# Designing a minibinder against a Straboviridae macro domain

Let's begin on the surface our binder covers: neighbouring helices and their flanking loops, where nonpolar side chains lie among polar and charged ones. The target is a macro domain-containing protein from Straboviridae, possibly just one domain of it.

Here is the target: MIIKEIDGDIVQLFREGNKIAHGCNCFHTMGAGVAGQLAKAFPGILKADKTHWPKGDLSKLGNYGSYYKHDAGYCFNLYTQYEPGPNVDYGAIANSFSKLNEMYVTTYSTPEIYIPKIGAGIAGGDWDIISKLINAVTPNLDIIVVNYKAY

And here is our starting minibinder, 67 residues long: MKRKSRKSLEETLKDFQNLLSELFPDYDPNDSSSSSSSSFSSKLSKQDKSLFYFFKKKIKELEKQLK

The predicted pose of the binder on its target:
């Protein structure tokens, strides 16, 4: 569940060894926003997206991929919309987070995962709805919402 | 060491039922009409339809696990 909200830089948090997640479309595009910044700083994030599924594969929608960098952290690519642009899919948000949560159902520790406001902004989603969906499907995750602040 | 947060299947089911009612207040799951879900959902946007059926599927799965 969402446990707090902070100001910060999700790219820097990943660089520091943390677990992060961000929203992706199913067409291998990470040109703007948080996804663009992550792919620019860590090209392996987009490379993992391209390696796990073909471009436009409907099987991506509502799933997630993982990327590990040994001198950074874990990045979870959540497939929260099919097409790029203002095409948020609330069911895909809920399903991708539910699947990520299932990885940690049997663990004693609850992982901290840093996220931007996934689905809000360019994707055209309502964060009040999205935050309620996230909370309903993530009892085994400690989610920290990161509002961008350049330092 | 941090103890794992755990929600019962019953609590999870209630959370989904409550959220379905909050997001779709015009939907009556107890309506005696035979065309309940598909009739209601046909009036929804693509995004709202996706969300509606996500809740319906999850609620059905949880009810089955609790039997």

Everything you'll hear about structure and binding is predicted by computation, not measured.

At the start, the binder's first helix rests against target Ile129, Lys132 and Val137, while its third reaches from target Val88 to Asn95 and across to Leu133. I'll always flag target residues; the others are the binder's. In each round, a script mutates the best design so far, which we call the template.

## Round 1: Glutamine in place of Arg3

Applied to the template, glutamine in place of Arg3 is predicted to be binding-neutral. This loop arginine only grazes target Tyr108, so there seems little to lose. Glutamine finds no lasting contact, and the pose shifts. We keep the template.

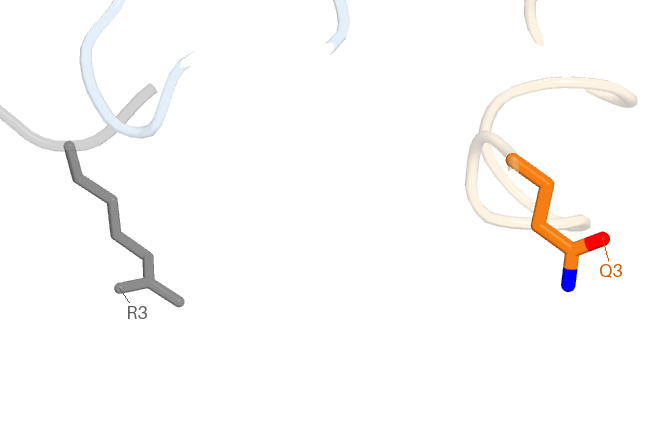
Glutamine (orange) in place of Arg3 (gray), with the old binder laid onto the new pose; target residues, blue in these close-ups, are too distant to appear here. Each close-up shows one of several predicted models, with close polar atoms joined by dashes; the text goes by what most predictions agree on, which may be fewer bonds.

## Round 2: Aspartate in place of Gln47

With aspartate in place of Gln47, the binder is expected to grip less tightly. From the third helix, glutamine leans on target Val88 and hydrogen-bonds to its backbone. The variant cannot be placed reliably, so we can only suspect that aspartate is too short for that job. Glutamine stays.

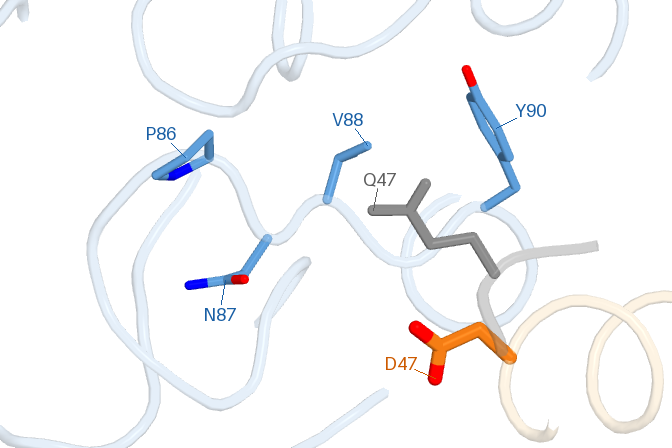
Aspartate in place of Gln47, beside target Pro86, Asn87, Val88 and Tyr90.

## Round 3: Alanine in place of Ser5

The variant with alanine in place of Ser5 is modelled to bind about as tightly as the template. Neither residue holds onto the target from this loop position, which suggests the hydroxyl is dispensable. We keep serine.

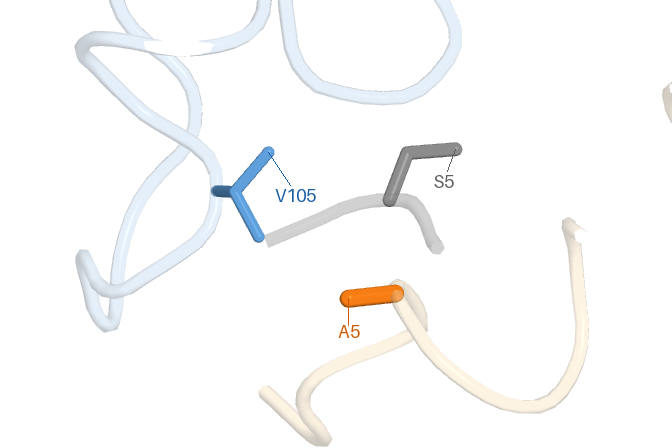
Alanine in place of Ser5, near target Val105.

## Round 4: Lysine in place of Arg3

Lysine in place of Arg3 leaves predicted binding about where it is. The positive charge survives, and arginine has only its glancing contact with target Tyr108 to give up. The variant's pose is uncertain, and the template stands.

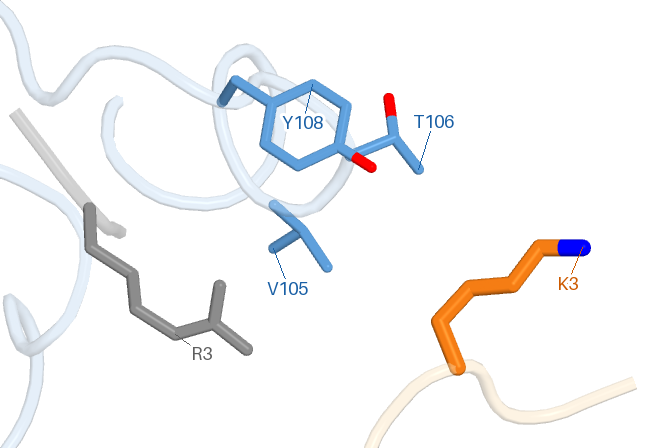
Lysine in place of Arg3, laid onto the earlier pose near target Val105, Thr106 and Tyr108.

## Round 5: Arginine in place of Lys4

With arginine in place of Lys4, the computed grip is about as tight as before. The loop lysine brushes target Tyr108, Thr110 and Asn140; arginine, in a shifted pose, brushes target Pro139. We appear to be trading one faint touch for another, and lysine remains.

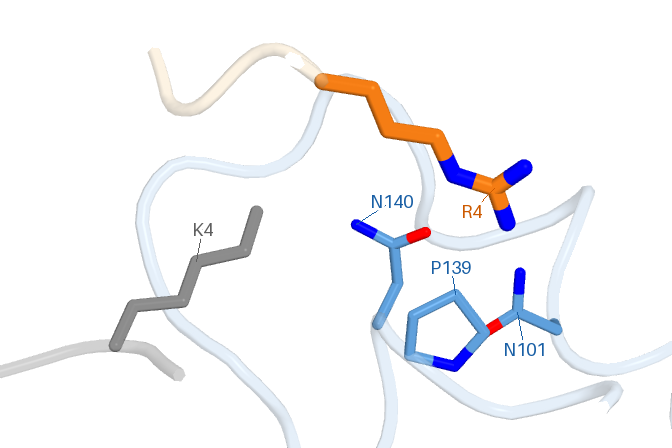
Arginine in place of Lys4, near target Asn101, Pro139 and Asn140.

## Round 6: Phenylalanine in place of Lys4

The variant with phenylalanine in place of Lys4 is predicted to bind more tightly than the template. Where lysine skims the surface, phenylalanine settles against target Thr106, Thr107 and Tyr108. Its backbone hydrogen-bonds to target Asn140 and to the backbone of target Val105.

The neighbours join in. Binder Met1 meets target Thr106, while Arg3 rests on target Val105 and forms a salt bridge with target Glu102. A plausible reading is that the rigid, nonpolar ring seats the whole loop. We carry Phe4 forward.

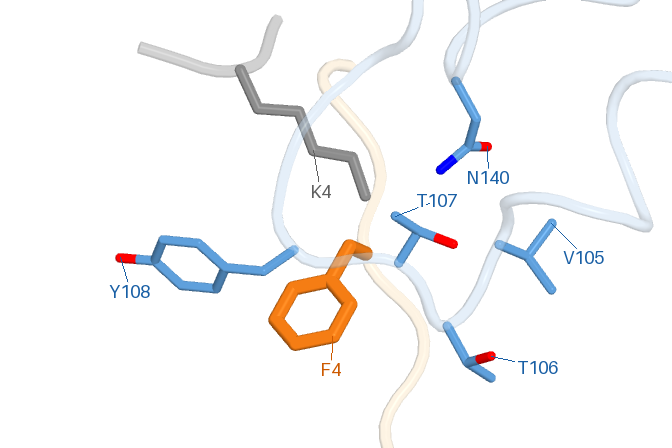
Phenylalanine in place of Lys4, with target Val105 through Tyr108 and Asn140.

## Round 7: Valine in place of Lys2

Applied to this template, valine in place of Lys2 disfavors predicted binding. Lysine hardly reaches target Val105 and Thr106, and the variant has no dependable pose, so the contacts don't explain the loss. The loop keeps its lysine.

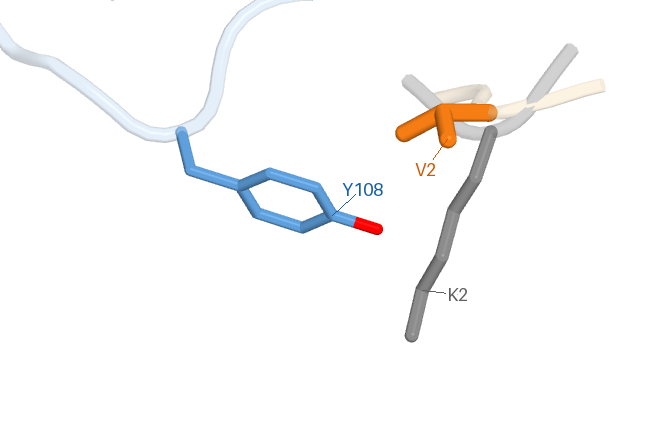
Valine in place of Lys2, near target Tyr108.

## Round 8: Lysine in place of Arg3, beside Phe4

With lysine in place of Arg3, the binder is now expected to grip less tightly. Why, when the same mutation is neutral in round 4? Arginine has since acquired partners, target Glu102 and Val105, and its broad charged tip may suit them better than lysine's amine. That is an inference, since the variant's placement is unresolved. Arginine stays.

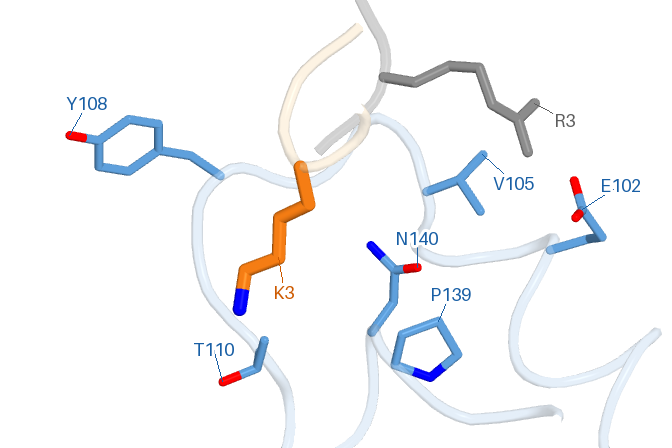
Lysine in place of Arg3, laid onto the earlier pose near target Glu102, Val105 and Tyr108.

## Round 9: Proline in place of Lys7

The variant with proline in place of Lys7 is modelled to bind less tightly than the template. Both residues lie against target Met1, but the pose moves: binder Met1 leaves target Thr106, and Arg3 leaves target Glu102 and Val105. Proline restricts the backbone, perhaps pulling the loop out of position. We retain lysine.

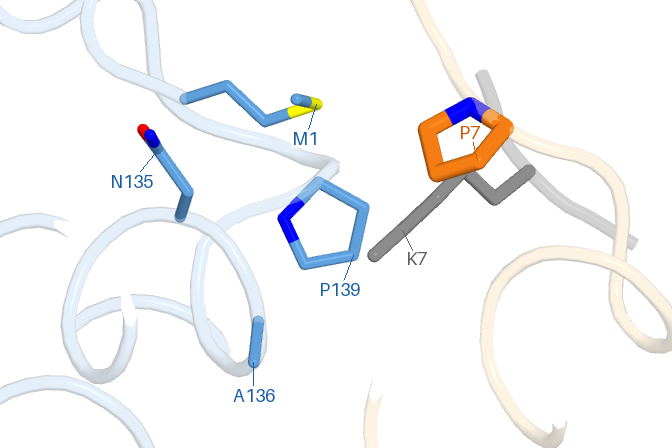
Proline in place of Lys7, with target Met1, Asn135, Ala136 and Pro139.

## Round 10: Methionine in place of Phe4

Methionine in place of Phe4 is computed to disfavor binding. We give up the ring lying along target Thr106 to Tyr108, and no trustworthy pose emerges. Methionine is nonpolar too, so shape or rigidity probably matters here. Phe4 stays.

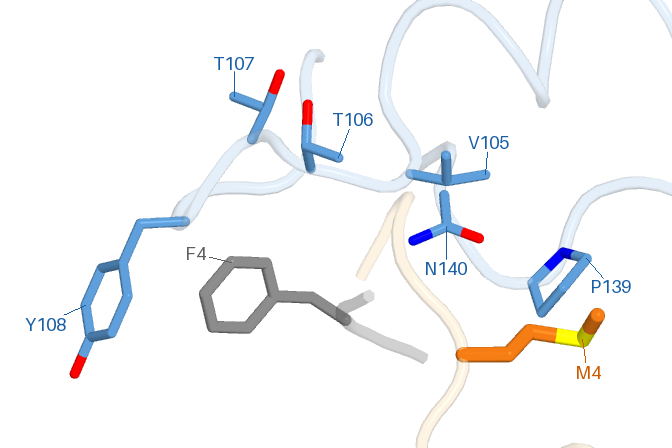
Methionine in place of Phe4, laid onto the earlier pose near target Val105 through Tyr108.

## Round 11: Arginine in place of Lys58

With arginine in place of Lys58, the predicted grip is much the same. Either side chain hydrogen-bonds from the third helix to target Ser98. Elsewhere, Arg6 loses its hydrogen bond to the backbone of target Pro139, at no evident net cost. The template is unchanged.

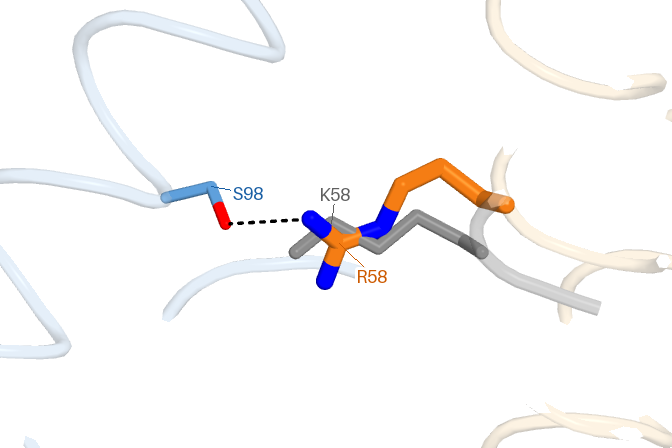
Arginine in place of Lys58, beside target Ser98.

## Round 12: Phenylalanine in place of Asp48

The variant with phenylalanine in place of Asp48 is predicted to bind far more tightly than the template. Aspartate has no stable partner, whereas the ring reaches from the third helix onto target Tyr90 and Ile129. Next door, Gln47 now rests on target Tyr90, their backbones hydrogen-bonded, and Ser50 bonds to the backbone of target Gly91.

Covering this nonpolar patch likely seats the helix more snugly. The gain comes even though Arg3 lets go of target Glu102 and Val105, and Arg6 loses its bond to target Pro139. Phe48 enters the template.

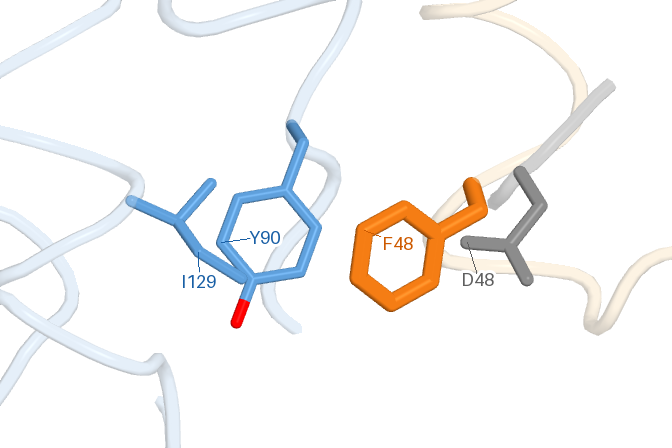
Phenylalanine in place of Asp48, with target Tyr90 and Ile129.

## Round 13: Serine in place of Thr12, glutamate in place of Asp15 and Gln47

Together, serine in place of Thr12 and glutamate in place of both Asp15 and Gln47 favor predicted binding. In the first helix, Ser12 drops threonine's slight touch on target Ala136, while the longer Glu15 reaches that alanine, which aspartate does not. Glu47 preserves glutamine's contacts with target Val88 and Tyr90, hinting that length matters more than charge in round 2. Arg3 also regains target Glu102 and Val105. We can't credit any single mutation, and all three go forward.

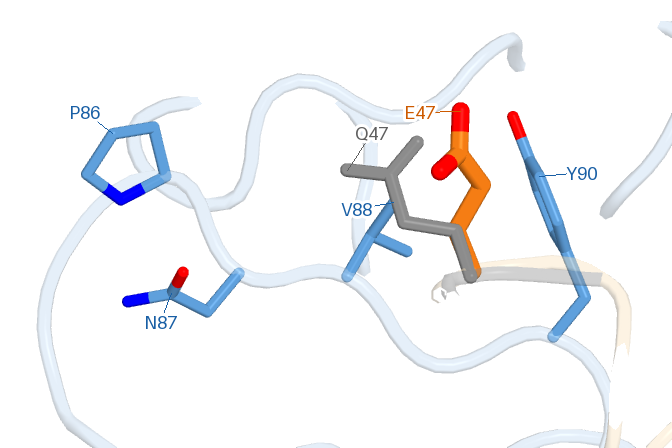
Glutamate in place of Gln47, beside target Pro86, Asn87, Val88 and Tyr90.

## Round 14: Valine in place of Leu23

With valine in place of Leu23, the binder is expected to hold about as tightly. The shorter side chain loses target Ile129, and Glu22 comes near the like-charged target Asp128. Perhaps Phe48 covers that isoleucine well enough already. We keep leucine.

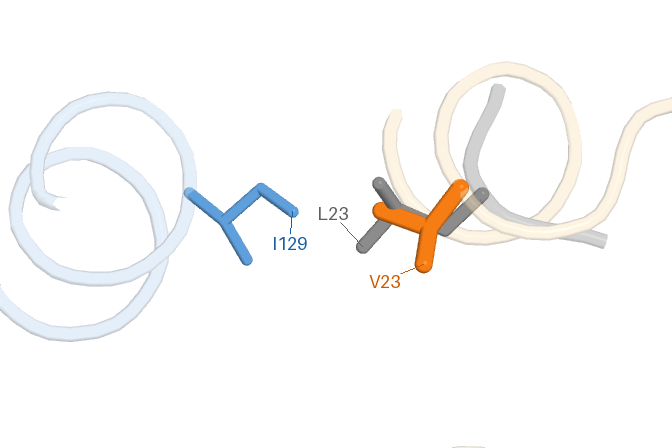
Valine in place of Leu23, near target Ile129.

## Round 15: Leucine in place of Phe16

The variant with leucine in place of Phe16 is modelled to bind far less tightly than the template. The ring presses from the first helix onto target Ala136 and Val137, which leucine scarcely reaches. The pose shifts, Arg3 loses its salt bridge, and Phe4 loses its bond to target Val105 and its contact with target Thr106.

New contacts, Leu19 with target Leu133 and Lys58 with target Glu102, don't compensate. The ring's bulk over these small target side chains seems to position the whole binder. Phe16 stays.

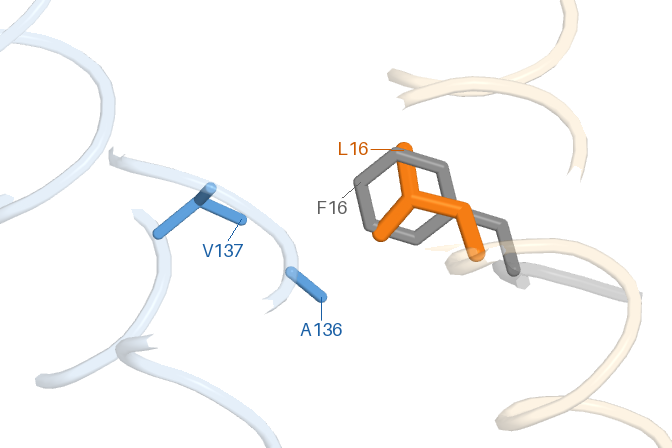
Leucine in place of Phe16, with target Ala136 and Val137.

## Round 16: Leucine in place of Lys2, tyrosine in place of Phe4, isoleucine in place of Phe16

Leucine in place of Lys2, tyrosine in place of Phe4 and isoleucine in place of Phe16 jointly disfavor computed binding. Leu2 lacks even lysine's faint contacts. Tyr4 gives up phenylalanine's seat and merely brushes target Thr110 and Asn140, while Ile16 only grazes target Ala136 and Val137. Target Glu102 loses Arg3 and finds the binder's negative Glu61 nearby. The added hydroxyl or the missing ring could be responsible, but we can't separate the mutations. None is kept.

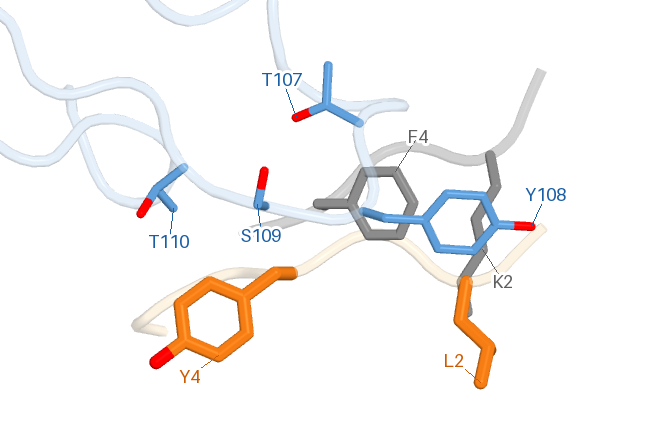
Tyrosine in place of Phe4 and leucine in place of Lys2, near target Thr107 through Thr110.

## Round 17: Glycine in place of Ser50

With glycine in place of Ser50, the predicted grip is about equally tight. Serine hydrogen-bonds to target Asp89 and the backbone of target Gly91; glycine just skims the latter. Those bonds may add little, possibly because water can replace them. Serine remains.

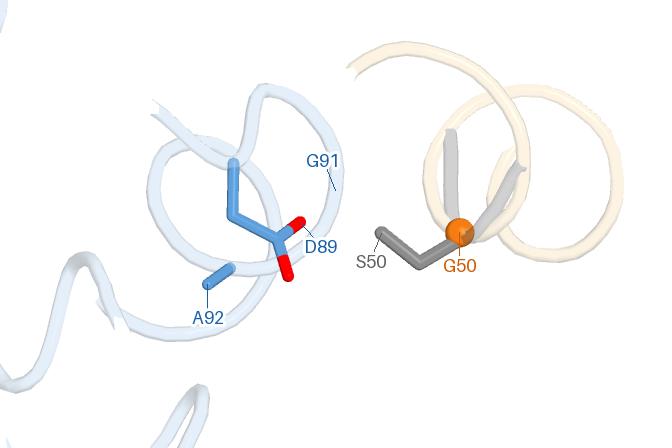
Glycine in place of Ser50, with target Asp89, Gly91 and Ala92.

## What this target wants

Our best design is the template from round 13, carrying Phe4, Ser12, Glu15, Glu47 and Phe48. It is predicted to bind far better than the start, with a confidently modelled interface.

Here is its sequence: MKRFSRKSLEESLKEFQNLLSELFPDYDPNDSSSSSSSSFSSKLSKEFKSLFYFFKKKIKELEKQLK

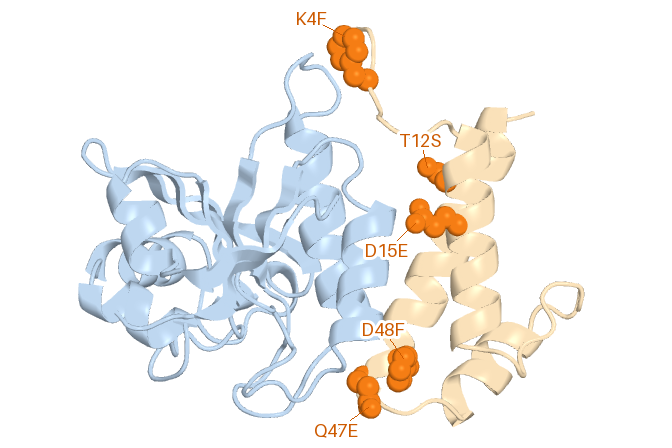
The final complex, with the target pale blue, the binder pale orange and side chains that differ from the start as orange spheres.

So what should you take home? The predictions favor phenylalanine at three binder sites: position 4 along target Thr106 to Tyr108, position 16 over target Ala136 and Val137, and position 48 on target Tyr90 and Ile129. Leu19, Leu51, Phe54 and Phe55 extend the modelled packing, though no round tests them.

Around those rings, the predictions favor arginine at 3, facing target Glu102 once Phe4 is present, and a long polar side chain at 47 against target Val88. They tolerate the mutations tried at 23, 50 and 58. They advise against aspartate at 47, valine at 2, proline at 7 and methionine at 4, and most strongly against trading the ring at 16 for leucine.